User: The target is an enoyl-CoA hydratase from a Chloroflexota bacterium, possibly just one domain: MNGPAIGIGASYALACDIRIATPEAYILEAFINIGLAPDGGVSWLLPRLAGTGIAYEMFFTGKPLQAADAHRLGVINRIVPAERLEEEVRDLANQLASQPRQAVAAAKRAVIHALTSTYEEAMEFESYLQEAQAASPEFAEGVQNFLARRAKK

The starting design is a 64-residue minibinder: DGPPDWFAPLFIEDDDDDDDDDDEIYYLIIKSGDDEFELYDADGDELDEDEADEILEKLFDQFR

The predicted pose of the binder on its target:
């Protein structure tokens, strides 16, 4: 609660998949302020999200990255007023929960695998994941829904 | 006091258990510069400490 924020909370946020923030939000990785190295996987994540230059500046100085800058960099997806923050994130969570769940998980696994793969390795992994999806009940349902929509015009 | 400086990051859990049809969606509410947070499921129900610890472990394991 009361303690200097060193950056582990922001590291949790950066390890997540999508980030929505208020205009006043900032990302703080201030491990340097107590003589620590970055923790929580952030030394891997932050350069990939924001580039090494910004990552070094944040790690070496403890300078926060403001929401407007983070949004411009693609680190956060959307800036919304504070009174709408919980509604926006819950609406997105519900939207994702209504998608074909195995397909959502497969897309995430493909992206994570690709972060450390060659293009050819990534395509091979995509083929592996797609083979499972082609056999899935949610794919079969998707096809039936598509055909039903065409039959009704 | 001042304008709220909050993040709401969202995490898609890929649960390997084959008996669970639900890959779960979670989100956090984190104040900027704070190491504490609230963790919620997609229905908006806050997870208790043990549940939250399990999800955080999965969050950090996803890149291994």
């Amino acid at each position: 609660m009361n303690g200097p924020a060193i950056g582990i909370g922001a590291s949790y946020a950066l390890a997540c998949d999508i980030r929505i923030a208020t205009p006043e939000a900032y990302i703080l990785e201030a491990f340097i302020n107590i003589g620590l190295a970055p923790d929580g996987g952030v030394s891997w994540l932050l350069p990939r999200l924001a580039g090494t230059g910004i990552a070094y500046e944040m790690f070496f100085t403890g300078k926060p990255l403001q929401a407007a800058d983070a949004h411009r960099l693609g680190v956060i997806n959307r800036i919304v007023p504070a009174e709408r923050l919980e509604e926006e994130v819950r609406d997105l969570a519900n939207q994702l929960a209504s998608q074909p769940r195995q397909a959502v998980a497969a897309a995430k696994r493909a992206v994570i695998h690709a972060l450390t793969s060659t293009y050819e390795e990534a395509m091979e992994f995509e083929s592996y994941l797609q083979e499972a999806q082609a056999a899935s009940p949610e794919f079969a349902e998707g096809v039936q829904n598509f055909l039903a929509r065409r039959a009704k015009k | 006091d001042g304008p709220p400086d909050w993040f709401a990051p969202l995490f898609i859990e890929d649960d390997d258990d084959d008996d669970d049809d639900d890959d779960e969606i979670y989100y956090l509410i984190i104040k900027s510069g704070d190491d504490e947070f609230e963790l919620y499921d997609a229905d908006g129900d806050e997870l208790d400490e043990d549940e939250a610890d399990e999800i955080l472990e999965k969050l950090f394991d996803q890149f291994r």

How does it sit?

Advisor: Its first strand pairs with the target's backbone from Asp17 to Thr22. Its Ser32 and Asp35 hydrogen-bond to target loops, and its helix lies against the target's Tyr12, Ala15 and Trp44. All structures here, and all verdicts on binding, are computed rather than measured.

User: The binder's Ala8 pairs with target Ile20 and touches Leu85 and Val89. Does Ala8→Arg bind more tightly or more loosely?

Advisor: Far more loosely, by prediction, and no reliable pose emerges. A long, charged side chain probably cannot fit against that hydrophobic patch.

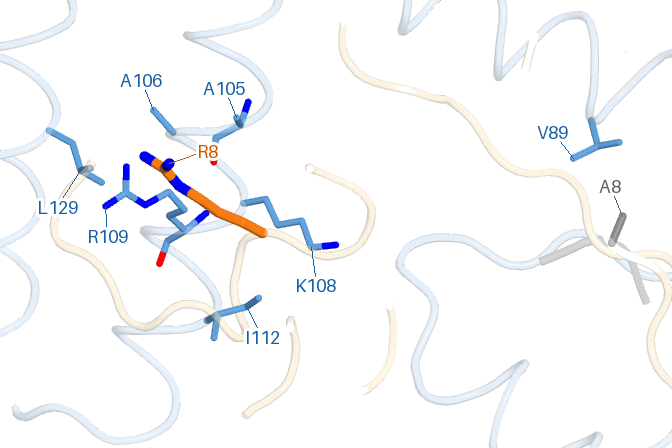
Ala8→Arg laid onto the earlier pose near target Val89, Lys108 and Arg109, with the old side chain gray, the new one orange and target residues blue. These views use one predicted model apiece and draw its polar contacts as dashes; a bond that most other predictions lack is treated as absent in the text.

User: Trp6 makes backbone hydrogen bonds with target Thr22. Does Trp6→Ile strengthen or weaken the complex?

Advisor: It strengthens the modelled complex and becomes the incumbent, the design to beat. Ile6 rests on target Ala25, and the strand slips by one residue: the binder's Asp5 now pairs with target Thr22, Phe7 with Ile20, and Pro9 with Asp17 and Ile18. A smaller, strand-favoring side chain may permit this better alignment.

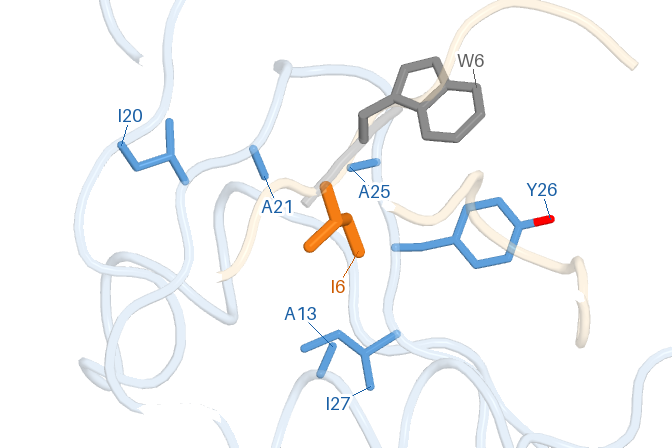
Trp6→Ile, with the old binder laid onto the variant's pose, near target Ile20, Ala21 and Ala25.

User: The binder's Tyr26 has no lasting target contact. What is the impact of Tyr26→Ile?

Advisor: Negligible, the predictions suggest, so Tyr26 stays. Isoleucine makes no lasting contact either, which likely explains the indifference.

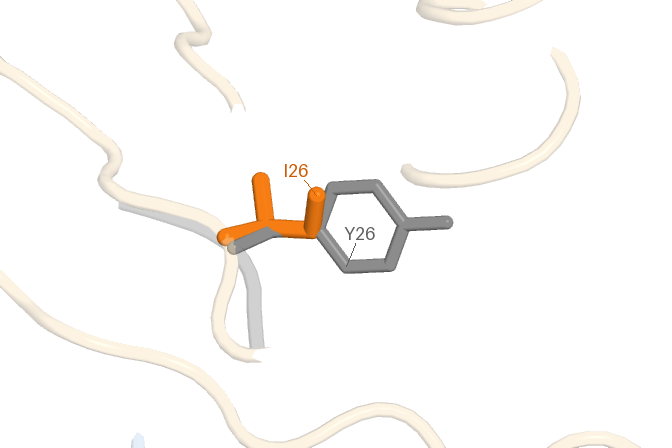
Tyr26→Ile, with no target residue close enough to draw.

User: Phe7 touches target Val89, Phe11 touches Val104 and Ala105, and Phe37 touches Tyr12. Does Phe7→Trp + Phe11→Glu + Phe37→Met improve binding?

Advisor: No, predicted binding is far worse. The pose moves, none of the new residues keeps a steady contact, and the binder's Asp5 leaves target Thr22. Disrupting several hydrophobic contacts at once may dislodge the strand, but no single mutation can be blamed.

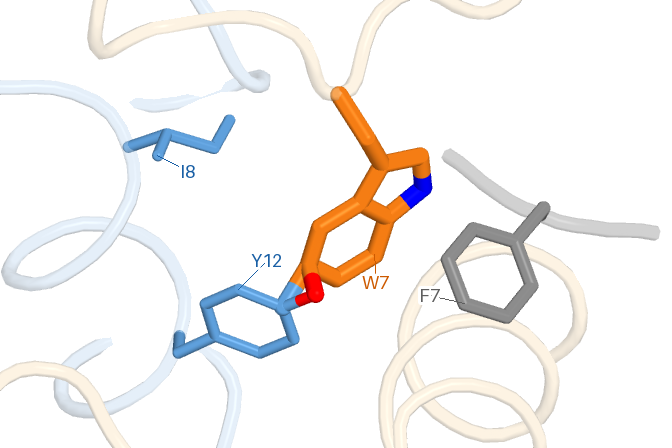
Phe7→Trp, with the old binder laid onto the variant's pose, near target Ile8 and Tyr12.

User: Leu28 lies against target Tyr12, Ala13 and Cys16. Is Leu28→Ser tighter or looser than the incumbent?

Advisor: Much looser in the prediction, with no dependable pose. Small, polar serine presumably leaves that hydrophobic surface unfilled.

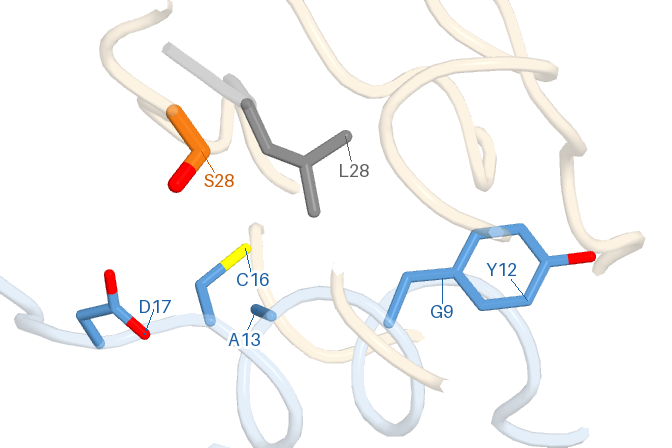
Leu28→Ser laid onto the earlier pose, near target Tyr12, Ala13 and Cys16.

User: Gly33 grazes target Tyr26, Phe37 touches Tyr12, and Gln62 hydrogen-bonds to Lys108 and the Ala15 backbone. What does Gly33→Lys + Phe37→Leu + Gln62→Met do to the complex?

Advisor: It is predicted to weaken it. Lys33 gains a backbone hydrogen bond to target Tyr26, and Leu37 still reaches Tyr12. Met62 leans on target Lys108 and Ile112 without glutamine's hydrogen bonds, a plausible cost that is not isolated here.

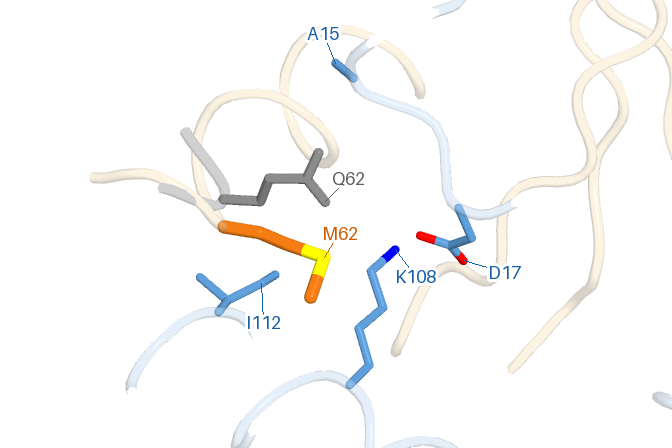
Gln62→Met near target Ala15, Lys108 and Ile112.

User: Pro9 pairs with target Asp17 and Ile18, while Glu36 and Ala42 make no steady contact. How would you describe the impact of Pro9→Ile + Glu36→Asp + Ala42→Ile?

Advisor: Positive, as computed, and this variant becomes the incumbent. Ile9 keeps the pairing and reaches target Val89, Leu92 and Ala93. Ile42 also meets Ala93, while Asp36 stays clear. Better cover of that hydrophobic helix face may help, as may the backbone NH that proline lacks, though the credit belongs to the set.

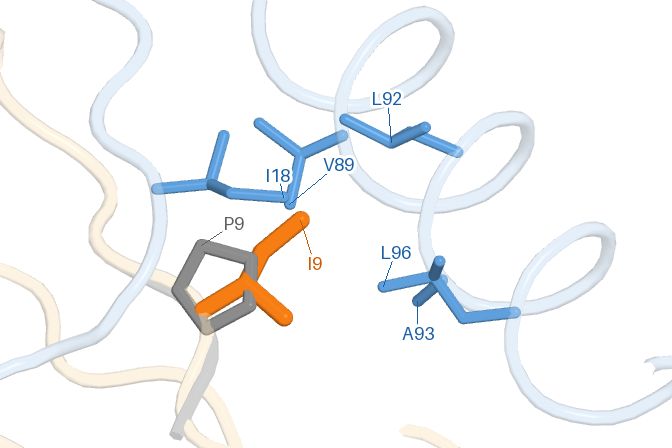
Pro9→Ile near target Ile18, Val89, Leu92 and Ala93.

User: Ser32 hydrogen-bonds to the target's backbone at Tyr26, Asp35 at Ile6 through Ile8, and Gln62 at Ala15. Does binding go up with Ser32→Tyr + Asp35→Trp + Gln62→Val?

Advisor: No, it drops sharply in the prediction. Those hydrogen bonds all vanish: Tyr32 loses steady contact, Trp35 touches only target Ala5, and Val62 only Ile112. The replacements probably cannot satisfy the exposed backbone, though their separate costs are unknown.

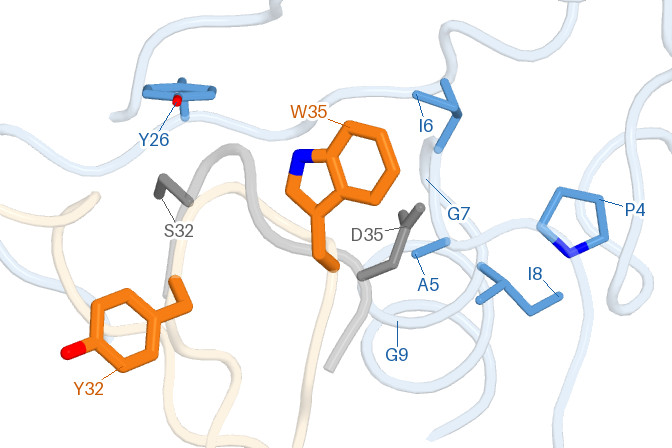
Asp35→Trp and Ser32→Tyr near target Ala5, Ile6, Gly7 and Tyr26.

User: Ala8 now faces target Ala13 and Cys16, as does Leu28, and Glu24 brushes Arg101. Does Ala8→Leu + Glu24→Pro + Leu28→Val bind more tightly or more loosely?

Advisor: Far more loosely, according to the model. Pro24 touches target Arg101, but Leu8 and Val28 both end up at Val89, which the binder's Phe7 loses. This suggests a rearrangement, perhaps because position 8 has little room.

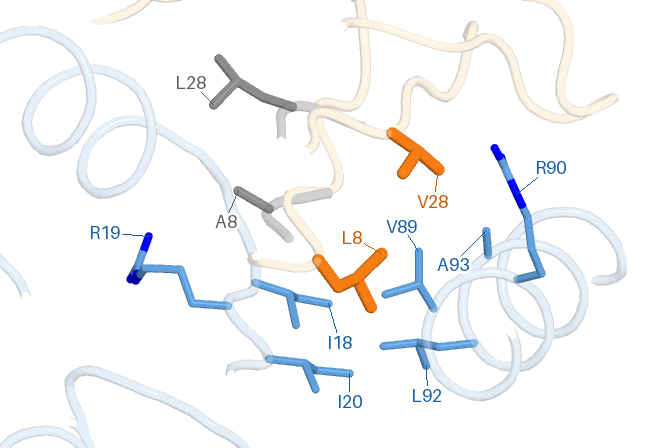
Ala8→Leu and Leu28→Val near target Ile18, Val89 and Leu92.

User: Glu13 touches target Ala105. Does Glu13→Tyr strengthen or weaken the complex?

Advisor: Neither, by prediction, so the incumbent stands. Tyr13 adds contact with target Arg101 and a hydrogen bond to Gln102, but these bring no evident gain, perhaps because they lie at the interface's rim.

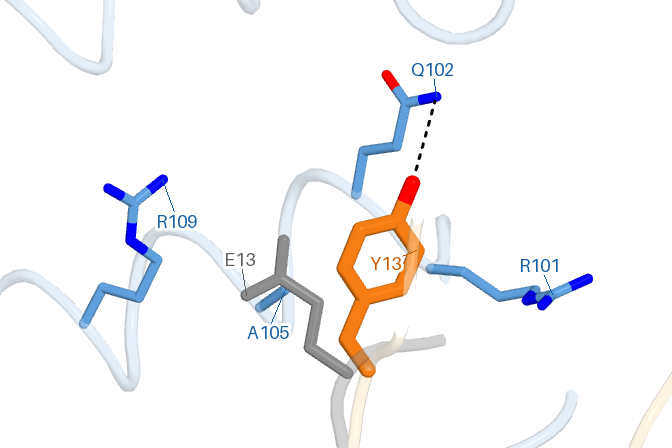
Glu13→Tyr near target Arg101, Gln102 and Ala105.

User: Phe7 pairs with target Ile20 and touches Leu85, Glu86 and Val89. What impact does Phe7→Tyr have?

Advisor: Little is expected, and Phe7 stays. Tyrosine gives up target Glu86 but keeps the pairing and the contacts with Leu85 and Val89, which are probably what count.

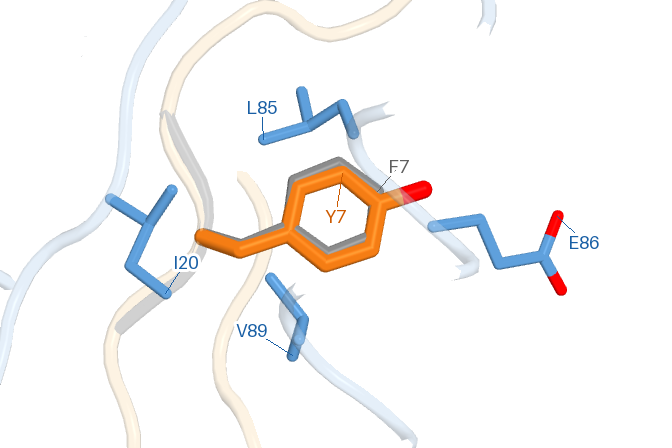
Phe7→Tyr near target Ile20, Leu85 and Val89.

User: Asp5 pairs with target Thr22, Glu13 touches Ala105, and Leu28 covers Tyr12, Ala13 and Cys16. Does Asp5→Tyr + Glu13→Tyr + Leu28→His bind better?

Advisor: No, it is predicted to bind worse. Tyr5 keeps the pairing and Tyr13 reaches target Lys108 and Arg109, but His28 has no lasting contact. Since Glu13→Tyr alone is neutral and Leu28→Ser is damaging, histidine is the likeliest cause.

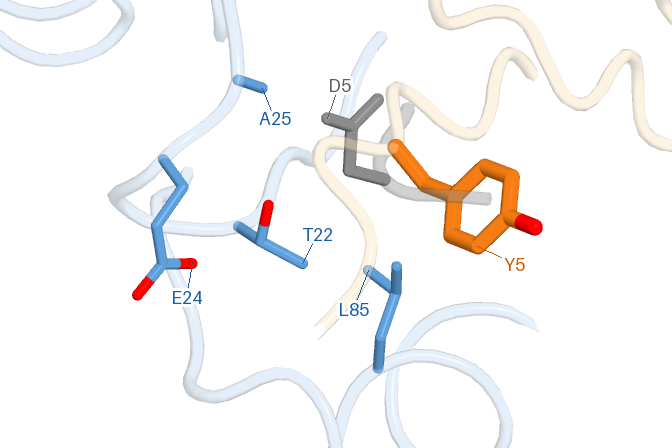
Asp5→Tyr near target Thr22, Glu24 and Ala25.

User: Phe7 sits on target Leu85 and Val89, Glu13 on Ala105, and Ile42 on Ala93. Is Phe7→Ile + Glu13→Gln + Ile42→Tyr tighter or looser?

Advisor: Neither; modelled binding is about equal, and the incumbent remains. Ile7 and Gln13 keep those contacts, while Tyr42 adds target Ala97 and hydrogen bonds to Arg90 and Asn94. Position 7 seems not to require an aromatic ring, although opposing effects could cancel.

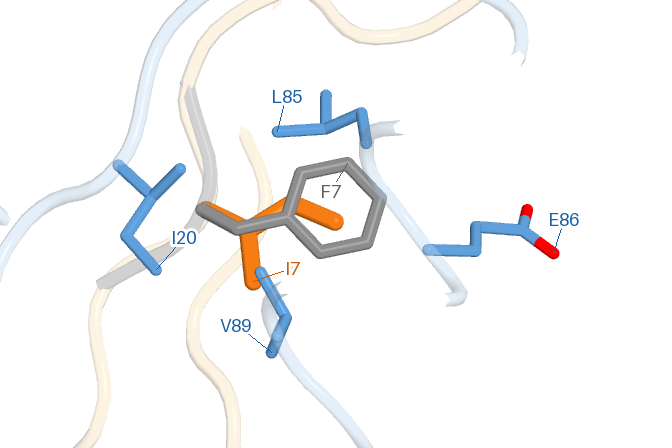
Phe7→Ile near target Ile20, Leu85 and Val89.

User: Phe11 lies on target Val104 and Ala105, Gly33 skims Tyr26, and Phe63 meets Ala15, Trp44, Leu45 and Ile112. Does Phe11→Tyr + Gly33→Tyr + Phe63→Trp strengthen or weaken the complex?

Advisor: It weakens the computed complex. Tyr11 adds a hydrogen bond to the target's Arg101 backbone, Tyr33 hardly engages, and Trp63 trades Ala15 for Leu115. The binder's Leu59 also loses target Tyr12, so the added bulk may be nudging the binder's helix aside.

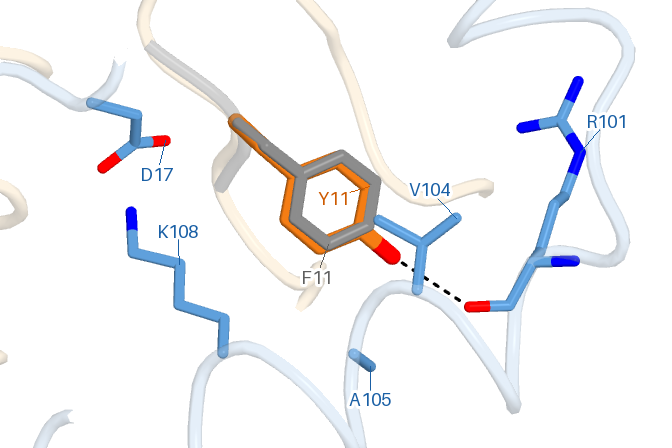
Phe11→Tyr near target Arg101, Val104 and Ala105.

User: Ile6 touches target Ala25, Glu24 brushes Arg101, and Ser32 bonds to the Tyr26 backbone. How would you describe the impact of Ile6→Leu + Glu24→Asp + Ser32→Arg?

Advisor: Negative, the model indicates. Leu6 moves to target Ala21, and Asp24 forms a salt bridge with Arg101. Arg32 lies along target Glu24 to Tyr26 without serine's hydrogen bond. That loss or the change at position 6 may outweigh the salt bridge.

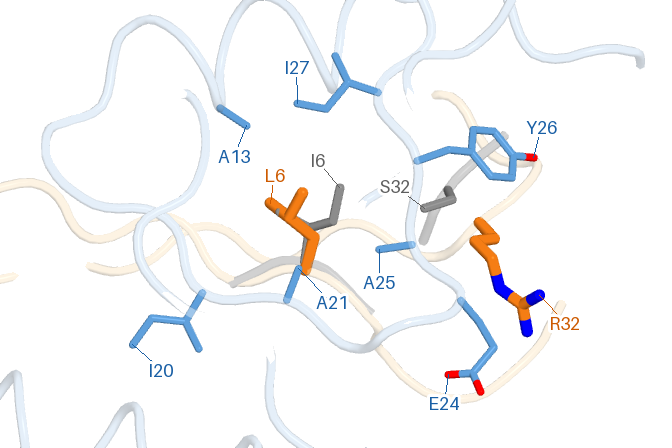
Ile6→Leu and Ser32→Arg near target Ala21, Glu24, Ala25 and Tyr26.

User: Leu28 covers target Tyr12, Ala13 and Cys16, Gly33 grazes Tyr26, and Phe63 sits against Trp44, Leu45 and Ile112. Does Leu28→Ile + Gly33→Asn + Phe63→Glu help binding?

Advisor: No, predicted binding falls. Ile28 loses target Ala13, Asn33 remains marginal, and Glu63 only brushes Ile112. The binder's Leu59 also loses target Tyr12 and Cys16. A charge probably suits that hydrophobic pocket poorly, though the other mutations may contribute.

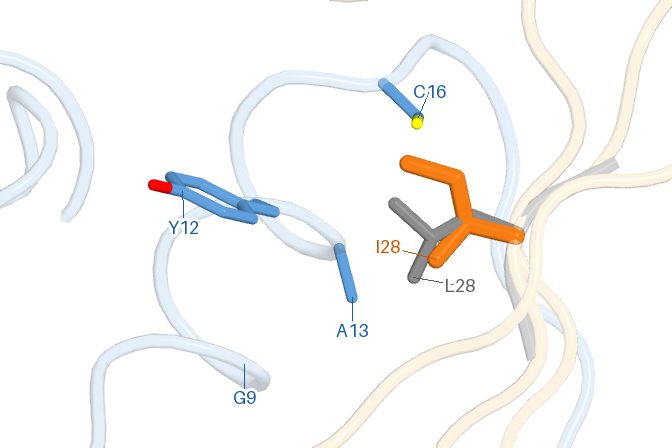
Leu28→Ile near target Tyr12, Ala13 and Cys16.

User: Asp35 hydrogen-bonds to the target's backbone from Ile6 to Ile8. Does Asp35→Gly bind more tightly or more loosely?

Advisor: About as well, by prediction, so Asp35 stays. Gly35 merely skims target Ile8 and Gly9, while the binder's Phe37 gains contact with Gly9. Aspartate's bonds may only just repay the cost of taking its charge out of water.

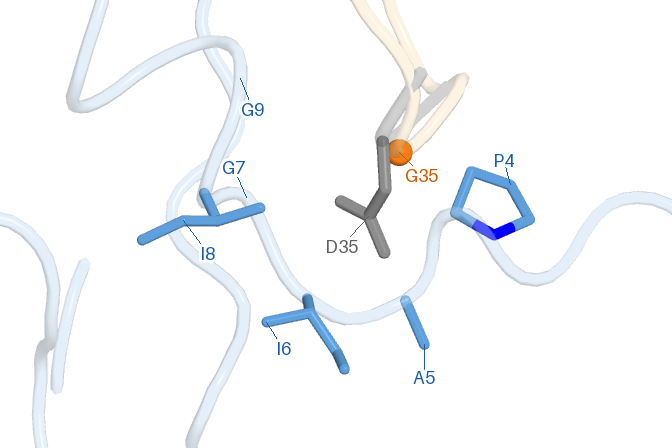
Asp35→Gly near target Ile6, Gly7, Ile8 and Gly9.

User: Ser32 touches target Ala25 and Tyr26 and hydrogen-bonds to the latter's backbone. Does Ser32→Val strengthen or weaken the complex?

Advisor: It weakens it in the model. Val32 touches the same residues but has no hydroxyl for that bond. The tyrosine and arginine variants also lose it, so the bond probably matters.

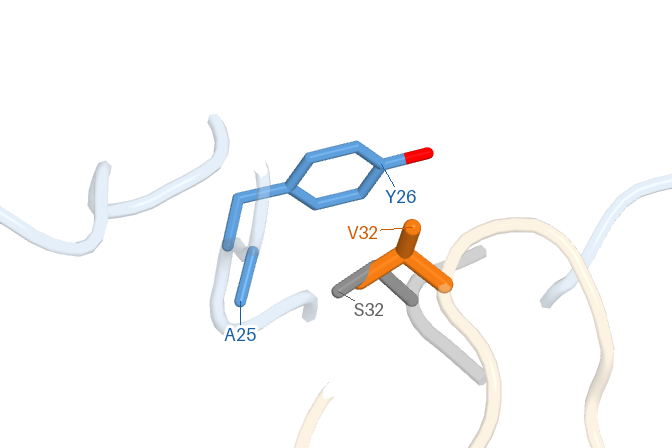
Ser32→Val near target Ala25 and Tyr26.

User: Which design comes out best overall?

Advisor: The one carrying Trp6→Ile + Pro9→Ile + Glu36→Asp + Ala42→Ile, which has a confidently modelled interface and is predicted to bind better than the start: DGPPDIFAILFIEDDDDDDDDDDEIYYLIIKSGDDDFELYDIDGDELDEDEADEILEKLFDQFR

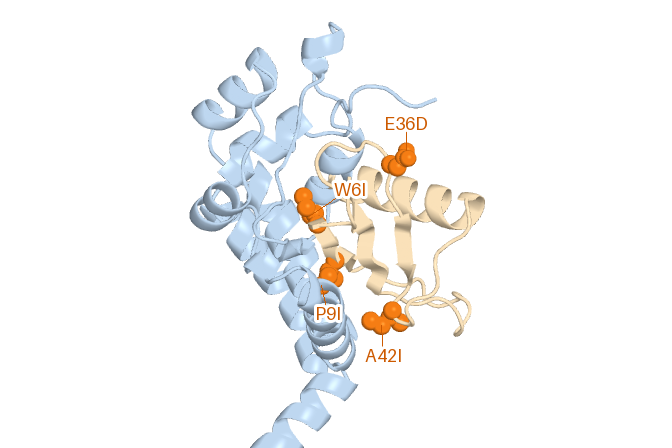
The final complex, with the target pale blue, the binder pale orange and side chains that differ from the start as orange spheres.

User: What does this target want from a binder?

Advisor: The predictions favor a strand paired with the target's Asp17 to Thr22, with hydrophobic side chains on both faces. On the binder, that means isoleucine at 6, a hydrophobic residue at 7 against target Leu85 and Val89, and isoleucine at 9 against Val89, Leu92 and Ala93, although Ile9's benefit appears only in combination.

They also favor Leu28 against target Tyr12, Ala13 and Cys16, and Ser32 bonding to the target's Tyr26 backbone. Evidence from combined mutations supports keeping the binder's Ala8 small, Phe11 and Phe63 in their hydrophobic sites, and Gln62 bonded to target Ala15 and Lys108.

The binder's positions 13 and 26 look tolerant, and 35 accepts glycine. The predictions disfavor charged or polar residues on the hydrophobic patches, bulk at position 8, and losing Ser32's hydrogen bond. Extra contacts at the rim bring no clear predicted gain.